# Nanobody substitutions against an MpsC family protein

The target is the Na-translocating system protein MpsC family protein of Virgibacillus alimentarius.

Target sequence: MLRTSKQKNAIDKREVIRIYNQINQEIYDTGISQQKIEISENSLMIFAVHKRVEALKILRDNYPELVSYGNTALFTEFKAKLKENIEDLTGMNIMSILMDYDAATQHSCDIIYFDKNIQNK

Starting nanobody, numbered sequentially: QVQLQESGGGLVQAGGSLRLSCAASGSTVDILFSGWYRQAPGKEREFVAGIYGGGSTKYADSVKGRFTISRDNAKNTVYLQMNSLKPEDTAVYYCAVKAIDDDDDDDDWVNLKLYWGQGTQVTVSS

Computed backbone of the complex, before any changes:
């Protein structure tokens, strides 16, 4: 009886790392120290350790609403670039990107949901 | 581990040109960024020029129009062409490379480390 080989992911994790780092450099102009890529049936998770924009730190005490709007705008821009580049890489459609960043620990997570199974493609 | 070797520094008169080279060896297949920094005596190390994996470039304002960064992927070498040199360009120039660590196994965290060369002296006389 032949054992079938396990199906491999269609998405190259090293290319995802490359794309993510390019976008991060363009938007935050900061380095990423560590990343982890996890793939499930229809989702791609990108975990990273990095600093983000220090310039907004100066404004936080006196202009908290401006800092909040600035961070939201940066998230929106990051998601747009990430969607475009990952769709170009994979040829697949992205339904949603969820993103958050914990400044205290400098950890981020991006969860990308595709409209179809991304394993074995 | 990525190892970097700079060359091409030296003494040149103001208005002259030099071309710096930085050859990378070791685990170089996943280079995310290659660039040049410089440090003048008594000053902090500063960014000069960089080229990203997708080919886009960035330059410090002080060198725009005079310096050009380029890359030869077949040789894993990055170049800095420095034209119209000025005495204030005098510094030790460092090559820097950010790469994915090839020791990475399957689903563990991947380290993205910045590697530095030993530096090459550029001296521009007036």
């Amino acid at each position: 009886m032949l054992r079938t080989s396990k199906q491999k992911n269609a998405i190259d994790k090293r290319e995802v790392i490359r794309i993510y780092n390019q976008i991060n450099q363009e938007i935050y102009d900061t380095g990423i120290s560590q990343q982890k890529i996890e793939i499930s049936e229809n989702s791609l998770m990108i975990f990273a350790v990095h600093k983000r924009v220090e310039a907004l730190k100066i404004l936080r005490d006196n202009y908290p609403e401006l800092v909040s709007y600035g961070n939201t705008a940066l998230f929106t821009e990051f998601k747009a670039k990430l969607k475009e580049n990952i769709e170009d890489l994979t040829g697949m459609n992205i339904m949603s990107i969820l993103m958050d960043y914990d400044a205290a620990t400098q950890h981020s997570c991006d969860i990308i949901y595709f409209d179809k199974n991304i394993q074995n493609k | 581990q990525v190892q970097l070797q700079e060359s091409g520094g030296g003494l040149v008169q103001a208005g002259g040109s030099l071309r710096l080279s930085c050859a990378a060896s070791g685990s170089t297949v996943d280079i995310l960024f290659s660039g040049w920094y410089r440090q003048a005596p008594g000053k902090e190390r500063e960014f000069v020029a960089g080229i990203y994996g997708g080919g886009s470039t960035k330059y410090a304002d002080s060198v725009k129009g005079r310096f050009t960064i380029s890359r030869d992927n077949a040789k894993n070498t990055v170049y800095l062409q420095m034209n119209s040199l000025k005495p204030e360009d005098t510094a030790v120039y460092y090559c820097a490379v950010k790469a994915i660590d090839d020791d990475d196994d399957d689903d563990d965290w991947v380290n993205l480390k910045l590697y530095w060369g030993q530096g090459t002296q550029v001296t521009v006389s007036s």

All structures and binding outcomes here are computed predictions, not assay measurements.

## D30E, Y52R and W109Q

With D30E, Y52R and W109Q, predicted binding is greatly diminished relative to the starting design, which remains the baseline. The variant has no reliable pose. Originally, D30 in CDR1 forms salt bridges with target R14 and R18, Y52 in CDR2 lies against target Q22 and Q25, and W109 in CDR3 covers target strand residues Q34–K36 and F47–V49. Losing that broad indole surface is one plausible cause.

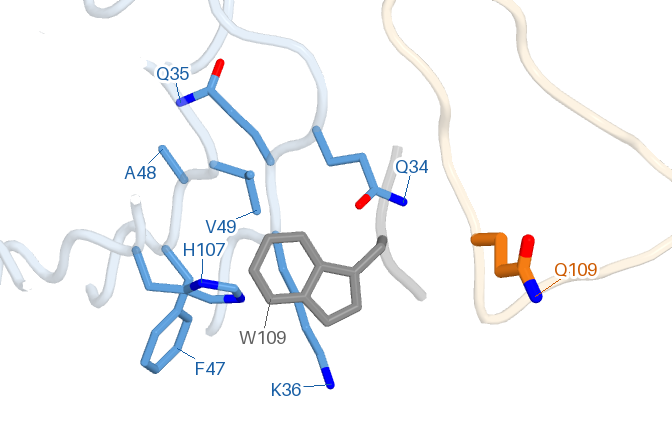
W109Q overlaid on the earlier pose near target Q34–K36 and F47–V49, with the old side chain gray, the new one orange and target residues blue. Dashes in these pictures mark polar contacts in a single prediction; the text follows the consensus of the predictions, so the two can differ.

## D30Q, L32F and N111S

Modeling suggests that, upon D30Q, L32F and N111S, the binder loses affinity. Its placement is uncertain, and the baseline stands. Glutamine lacks the charge for D30's salt bridges, phenylalanine adds bulk where L32 meets target R18, and serine may fall short of N111's hydrogen bond to target Q34.

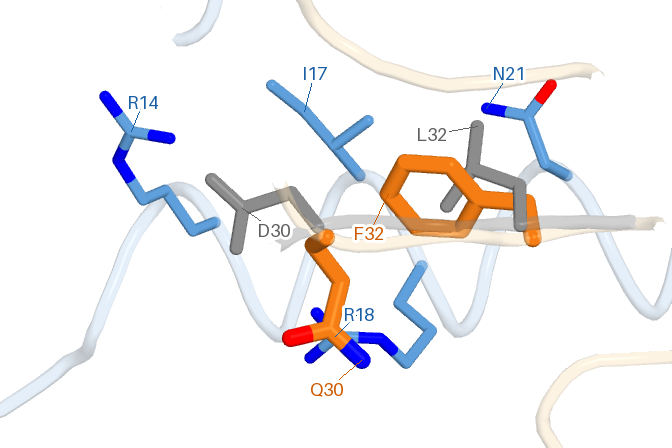
L32F and D30Q overlaid on the earlier pose near target R14, I17, R18 and N21.

## K98L and W109L

K98L and W109L are expected to weaken binding sharply and are dropped. No dependable pose emerges. K98 in CDR3 only grazes target N21, G31 and I32, whereas W109 packs extensively, so leucine may be too small to replace the indole.

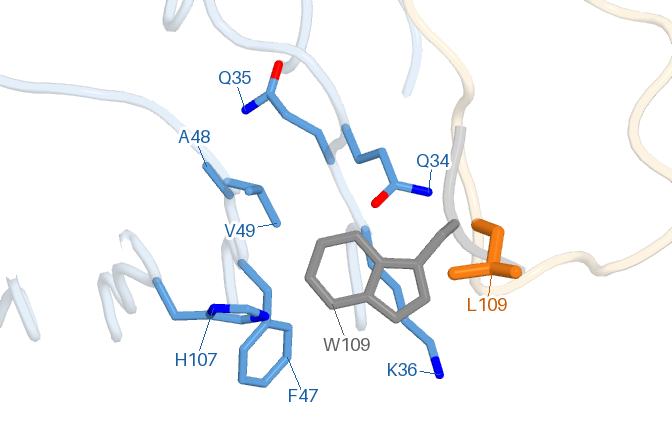
W109L overlaid on the earlier pose near target Q34–K36 and F47–V49.

## D102G and D108Y

D102G and D108Y give no predicted change in binding, and the baseline stays. In CDR3, position 102 makes no lasting contact with either residue, and Y108, like the aspartate, merely brushes target Q35 and K36.

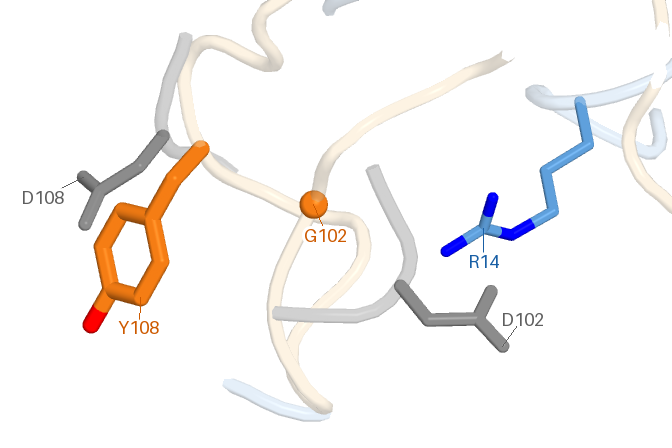
D108Y and D102G with target R14.

## I100L and D106E

The I100L and D106E variant is predicted to bind neither better nor worse than the baseline and is not kept. L100 retains isoleucine's packing on target I17 and adds R14. E106, unlike the shorter aspartate, forms salt bridges with target K6 and R14 and rests against K13 and R14. Binder D30 stops packing on R14, which may offset these gains.

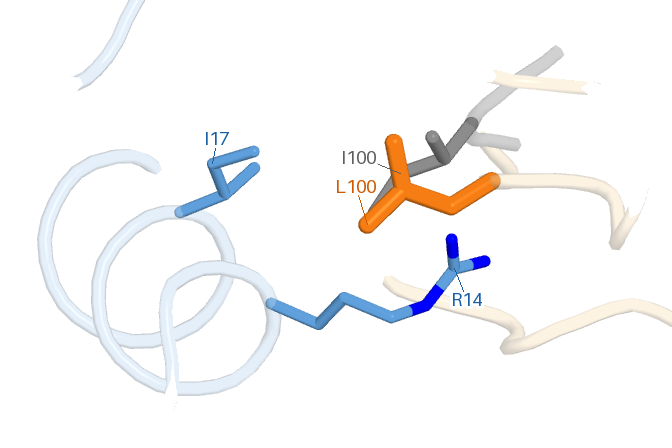
I100L with target R14 and I17.

## D30R, I31L and I100E

In the presence of D30R, I31L and I100E, modeled binding appears diminished, with no trustworthy pose, so the baseline holds. R30 would bring positive charge toward target R14 and R18, and E100 would put a carboxylate beside hydrophobic target I17. Either could be costly, while I31 has only marginal contact with target R18 to lose.

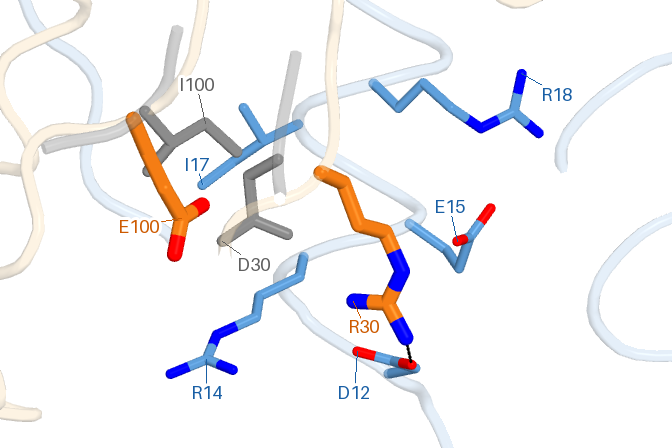
D30R and I100E overlaid on the earlier pose near target R14, E15, I17 and R18.

## Y52F and K98Y

Modeling suggests that, upon Y52F and K98Y, the binder retains its affinity, and the baseline is unchanged. F52 still packs on target Q22 and Q25 but, lacking a hydroxyl, gives up the hydrogen bond to Q25. Y98 turns lysine's glancing contacts with target N21, G31 and I32 into packing and hydrogen-bonds to N21 and the I32 backbone. Binder L112 trades target I17 for Q34.

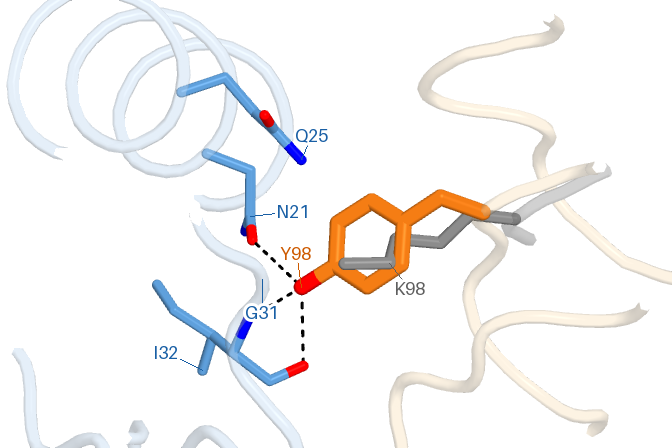
K98Y with target N21, Q25, G31 and I32.

## V110A and L112N

V110A and L112N are expected to weaken binding greatly and are discarded. The pose is unresolved. In the baseline, V110 and L112 pair their backbones with target strand residues Q35 and S33, and L112 packs on target I17, I32 and Q35. A smaller residue at 110 and a polar one at 112 may support this arrangement poorly.

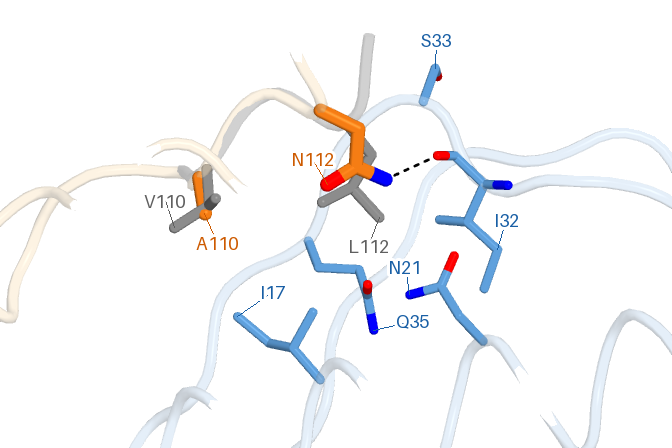
L112N and V110A overlaid on the earlier pose near target I17, I32, S33 and Q35.

## L114Y

L114Y gives a better predicted binder and becomes the baseline. Neither side chain at this CDR3 position steadily touches the target. Elsewhere, binder D106 gains a backbone hydrogen bond to target K13, and D30 loses its salt bridge to target R18. The benefit is probably indirect, perhaps through loop shape.

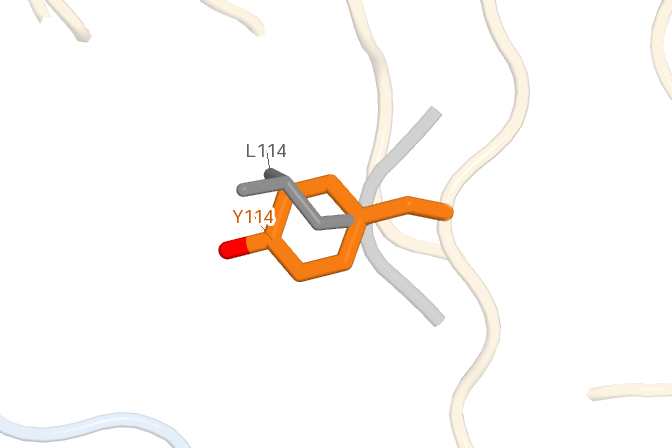
L114Y, with no target residue close enough to draw.

## D106L and D108E

The D106L and D108E variant is modeled as about equal to the baseline and is set aside. L106 keeps the backbone bond to target K13 and adds packing on K13 and R14, while position 108 remains peripheral to target Q35 and K36. Binder I100 and L112 lose packing on target R14 and S33, respectively, possibly canceling the gain.

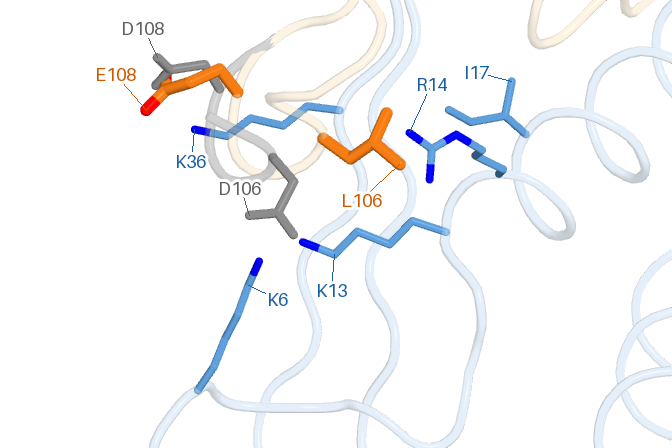
D106L and D108E with target K13, R14, I17 and K36.

## Y52F, G54S and L112I

With Y52F, G54S and L112I, predicted binding appears enhanced, and all three enter the baseline. F52 packs on target Q22 as well as Q25. S54 in CDR2 supplies a hydrogen bond to target Q22, which glycine only skims. I112 preserves leucine's contacts with target I32, S33 and Q35. Binder D30 regains its R18 salt bridge, and K98 shifts its hydrogen bond from the target I32 backbone to Q25. Fuller engagement of Q22 may help, but no substitution is isolated.

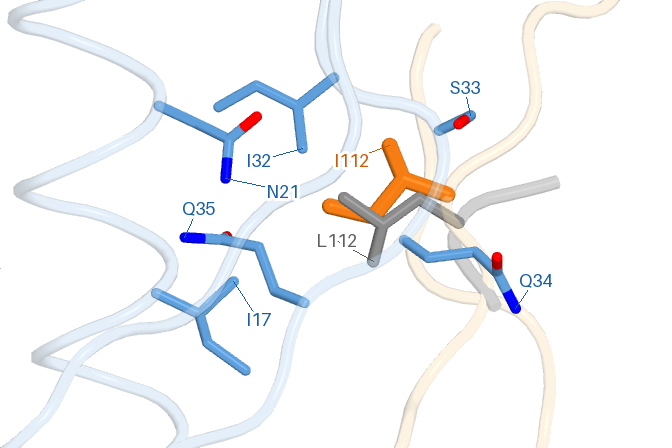
L112I with target I17, N21, I32, S33 and Q35.

## D30E, S56F and I112L

Modeling suggests that, upon D30E, S56F and I112L, the binder loses affinity, so the baseline stays. E30 keeps both salt bridges, and L112 keeps the strand contacts. F56 in CDR2 exchanges serine's hydrogen bond to target Q22 for packing on target E26, and binder K98 moves from target Q25 to N21 and I32. The lost polar contacts may explain the decline.

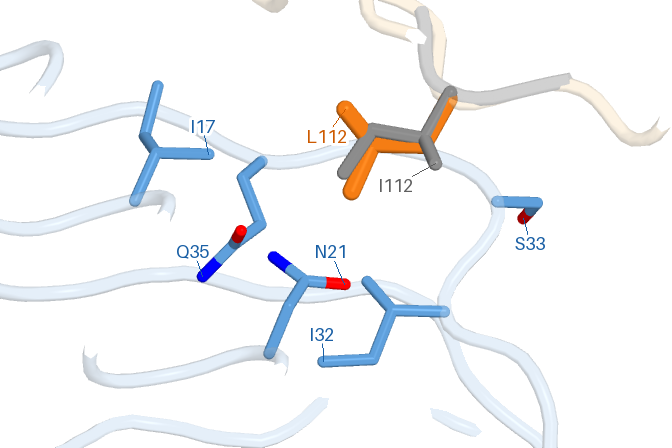
I112L with target I17, N21, I32, S33 and Q35.

## I31V, K98E and I112P

I31V, K98E and I112P are expected to leave binding as is and are not adopted. Position 31 stays off the interface. E98 keeps the hydrogen bond to target Q25 and adds others to N21 and the I32 backbone. P112, which has no amide hydrogen, loses the backbone bond to target S33 and packs only on I32. Binder I100 and N111 also lose contacts, for which the gains at 98 may compensate.

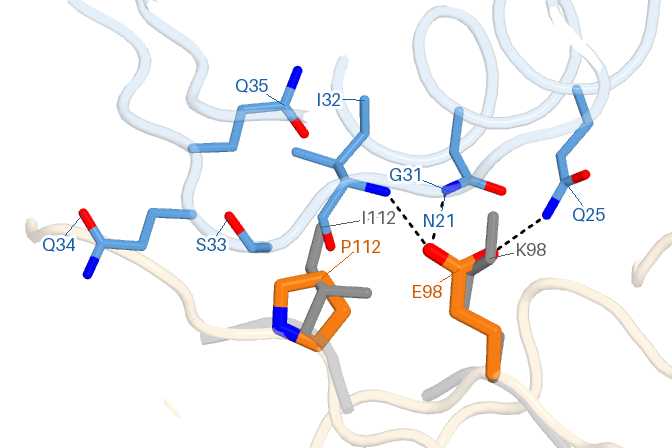
I112P and K98E with target N21, Q25, I32, S33 and Q35.

## L32Y and F52Y

L32Y and F52Y give a much worse predicted binder, without a credible pose, and are dropped. Earlier baselines accommodate Y52, so suspicion falls more on Y32. Its ring may crowd the helix surface where leucine meets target R18 and N21.

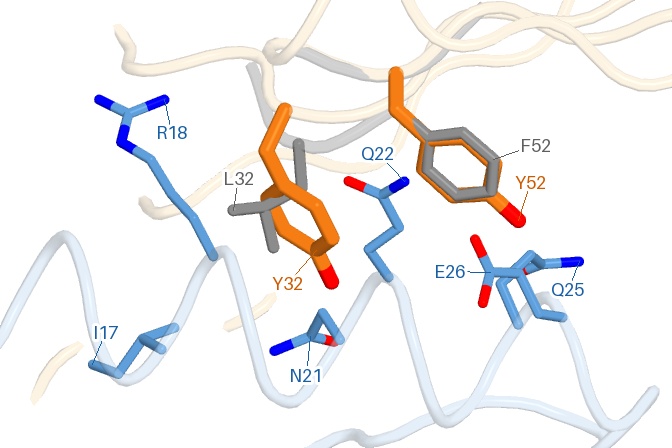
L32Y and F52Y overlaid on the earlier pose near target R18, N21, Q22 and Q25.

## K98V and I112L

The K98V and I112L variant is predicted to bind far worse than the baseline, which stands. L112 reproduces isoleucine's contacts, but V98 loses the hydrogen bond to target Q25 and touches nothing consistently. Binder K58 gains a bond to the target E26 backbone. Since tyrosine and glutamate appear tolerated, position 98 may need reach and a polar tip more than a particular charge.

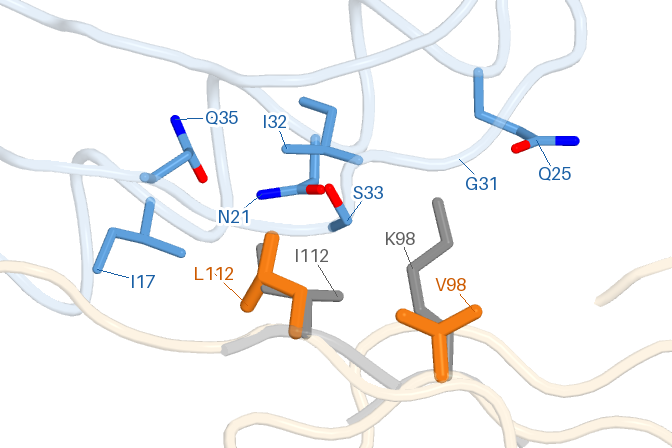
I112L and K98V with target N21, Q25, I32, S33 and Q35.

## I31W, F52Y and I100E

In the presence of I31W, F52Y and I100E, modeled binding appears greatly diminished, and none is retained. The binder cannot be placed with confidence. W31 adds bulk at a position without steady contact, Y52 restores a hydroxyl near target Q22 and Q25, and E100 again replaces nonpolar packing on target R14 and I17 with charge. Their shares cannot be separated.

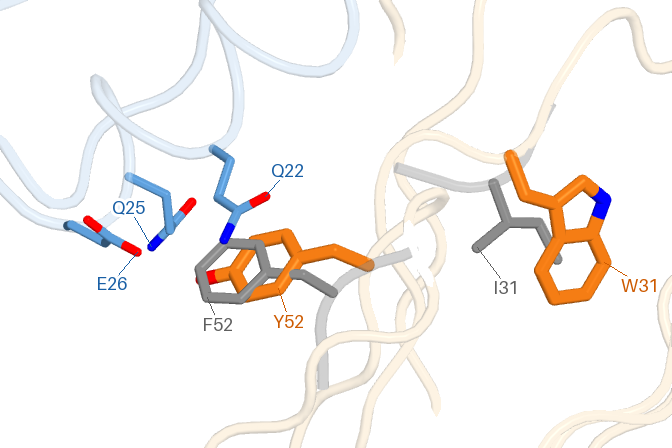
F52Y and I31W overlaid on the earlier pose near target Q22, Q25 and E26.

## D106L and K113R

Modeling suggests that, upon D106L and K113R, the binder gains affinity, and both join the baseline. Where aspartate now makes no steady contact, L106 packs on target K13 and R14, probably along their aliphatic stems, and forms a backbone bond to K13. Position 113 stays clear of the target. Binder L32 gains packing on target I17, while V110 loses it on Q35. D106L gave no predicted gain alongside D108E, so any benefit seems context dependent.

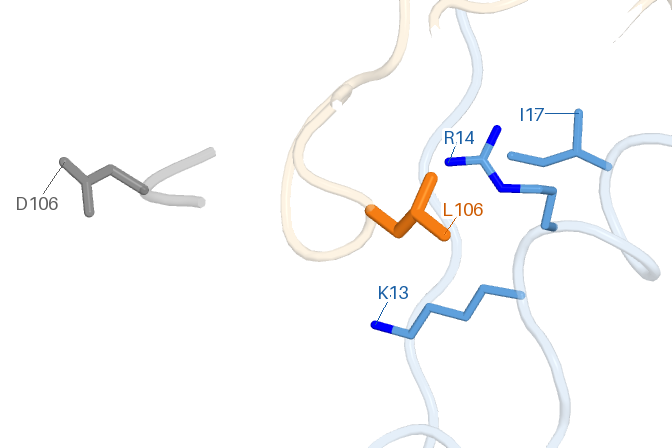
D106L with target K13, R14 and I17, the old binder overlaid on the new pose.

## G53S and D101S

G53S and D101S are expected to improve binding and are carried forward. S53 in CDR2 newly grazes target R18, and S101 in CDR3, like the aspartate, only brushes target R14. Binder D102 loses a backbone bond to R14. These contacts do not explain the gain.

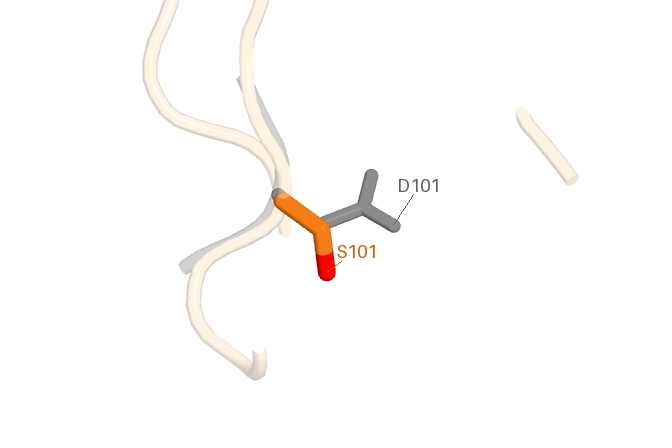
D101S, with no target residue close enough to draw.

## The resulting design

The best design combines Y52F, G53S, G54S, D101S, D106L, L112I, K113R and L114Y. It is predicted to bind far better than the start, with moderate confidence in its interface.

Final sequence: QVQLQESGGGLVQAGGSLRLSCAASGSTVDILFSGWYRQAPGKEREFVAGIFSSGSTKYADSVKGRFTISRDNAKNTVYLQMNSLKPEDTAVYYCAVKAISDDDDLDDWVNIRYYWGQGTQVTVSS

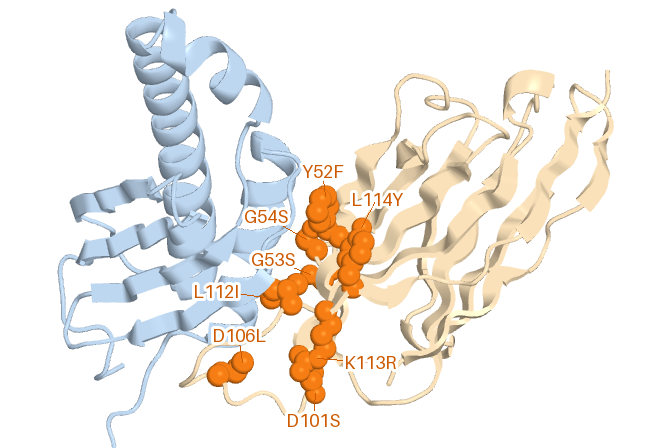
The final complex, with the target pale blue, the binder pale orange and side chains that differ from the start as orange spheres.

## What the predictions favor

Along the target's strands, the predictions favor a large aromatic at binder position 109, backbone pairing at 110 and 112, a hydrogen-bonding side chain at 111 and a nonpolar one at 112. Against target K13, R14, I17 and R18, they favor acidic residues at binder 30 and 107 and aliphatic ones at 32, 100 and 106. Around target Q22 and Q25, they favor phenylalanine at binder 52, serines at 54 and 56, and a long, polar-tipped residue at 98. Tyrosine at 114 appears to help without direct contact.

Predicted losses accompany a smaller residue at 109, no negative charge at 30, aromatics at 32 or 56, aliphatics at 98, glutamate at 100 and asparagine at 112. Each comes from combined substitutions, so these cautions remain inferences.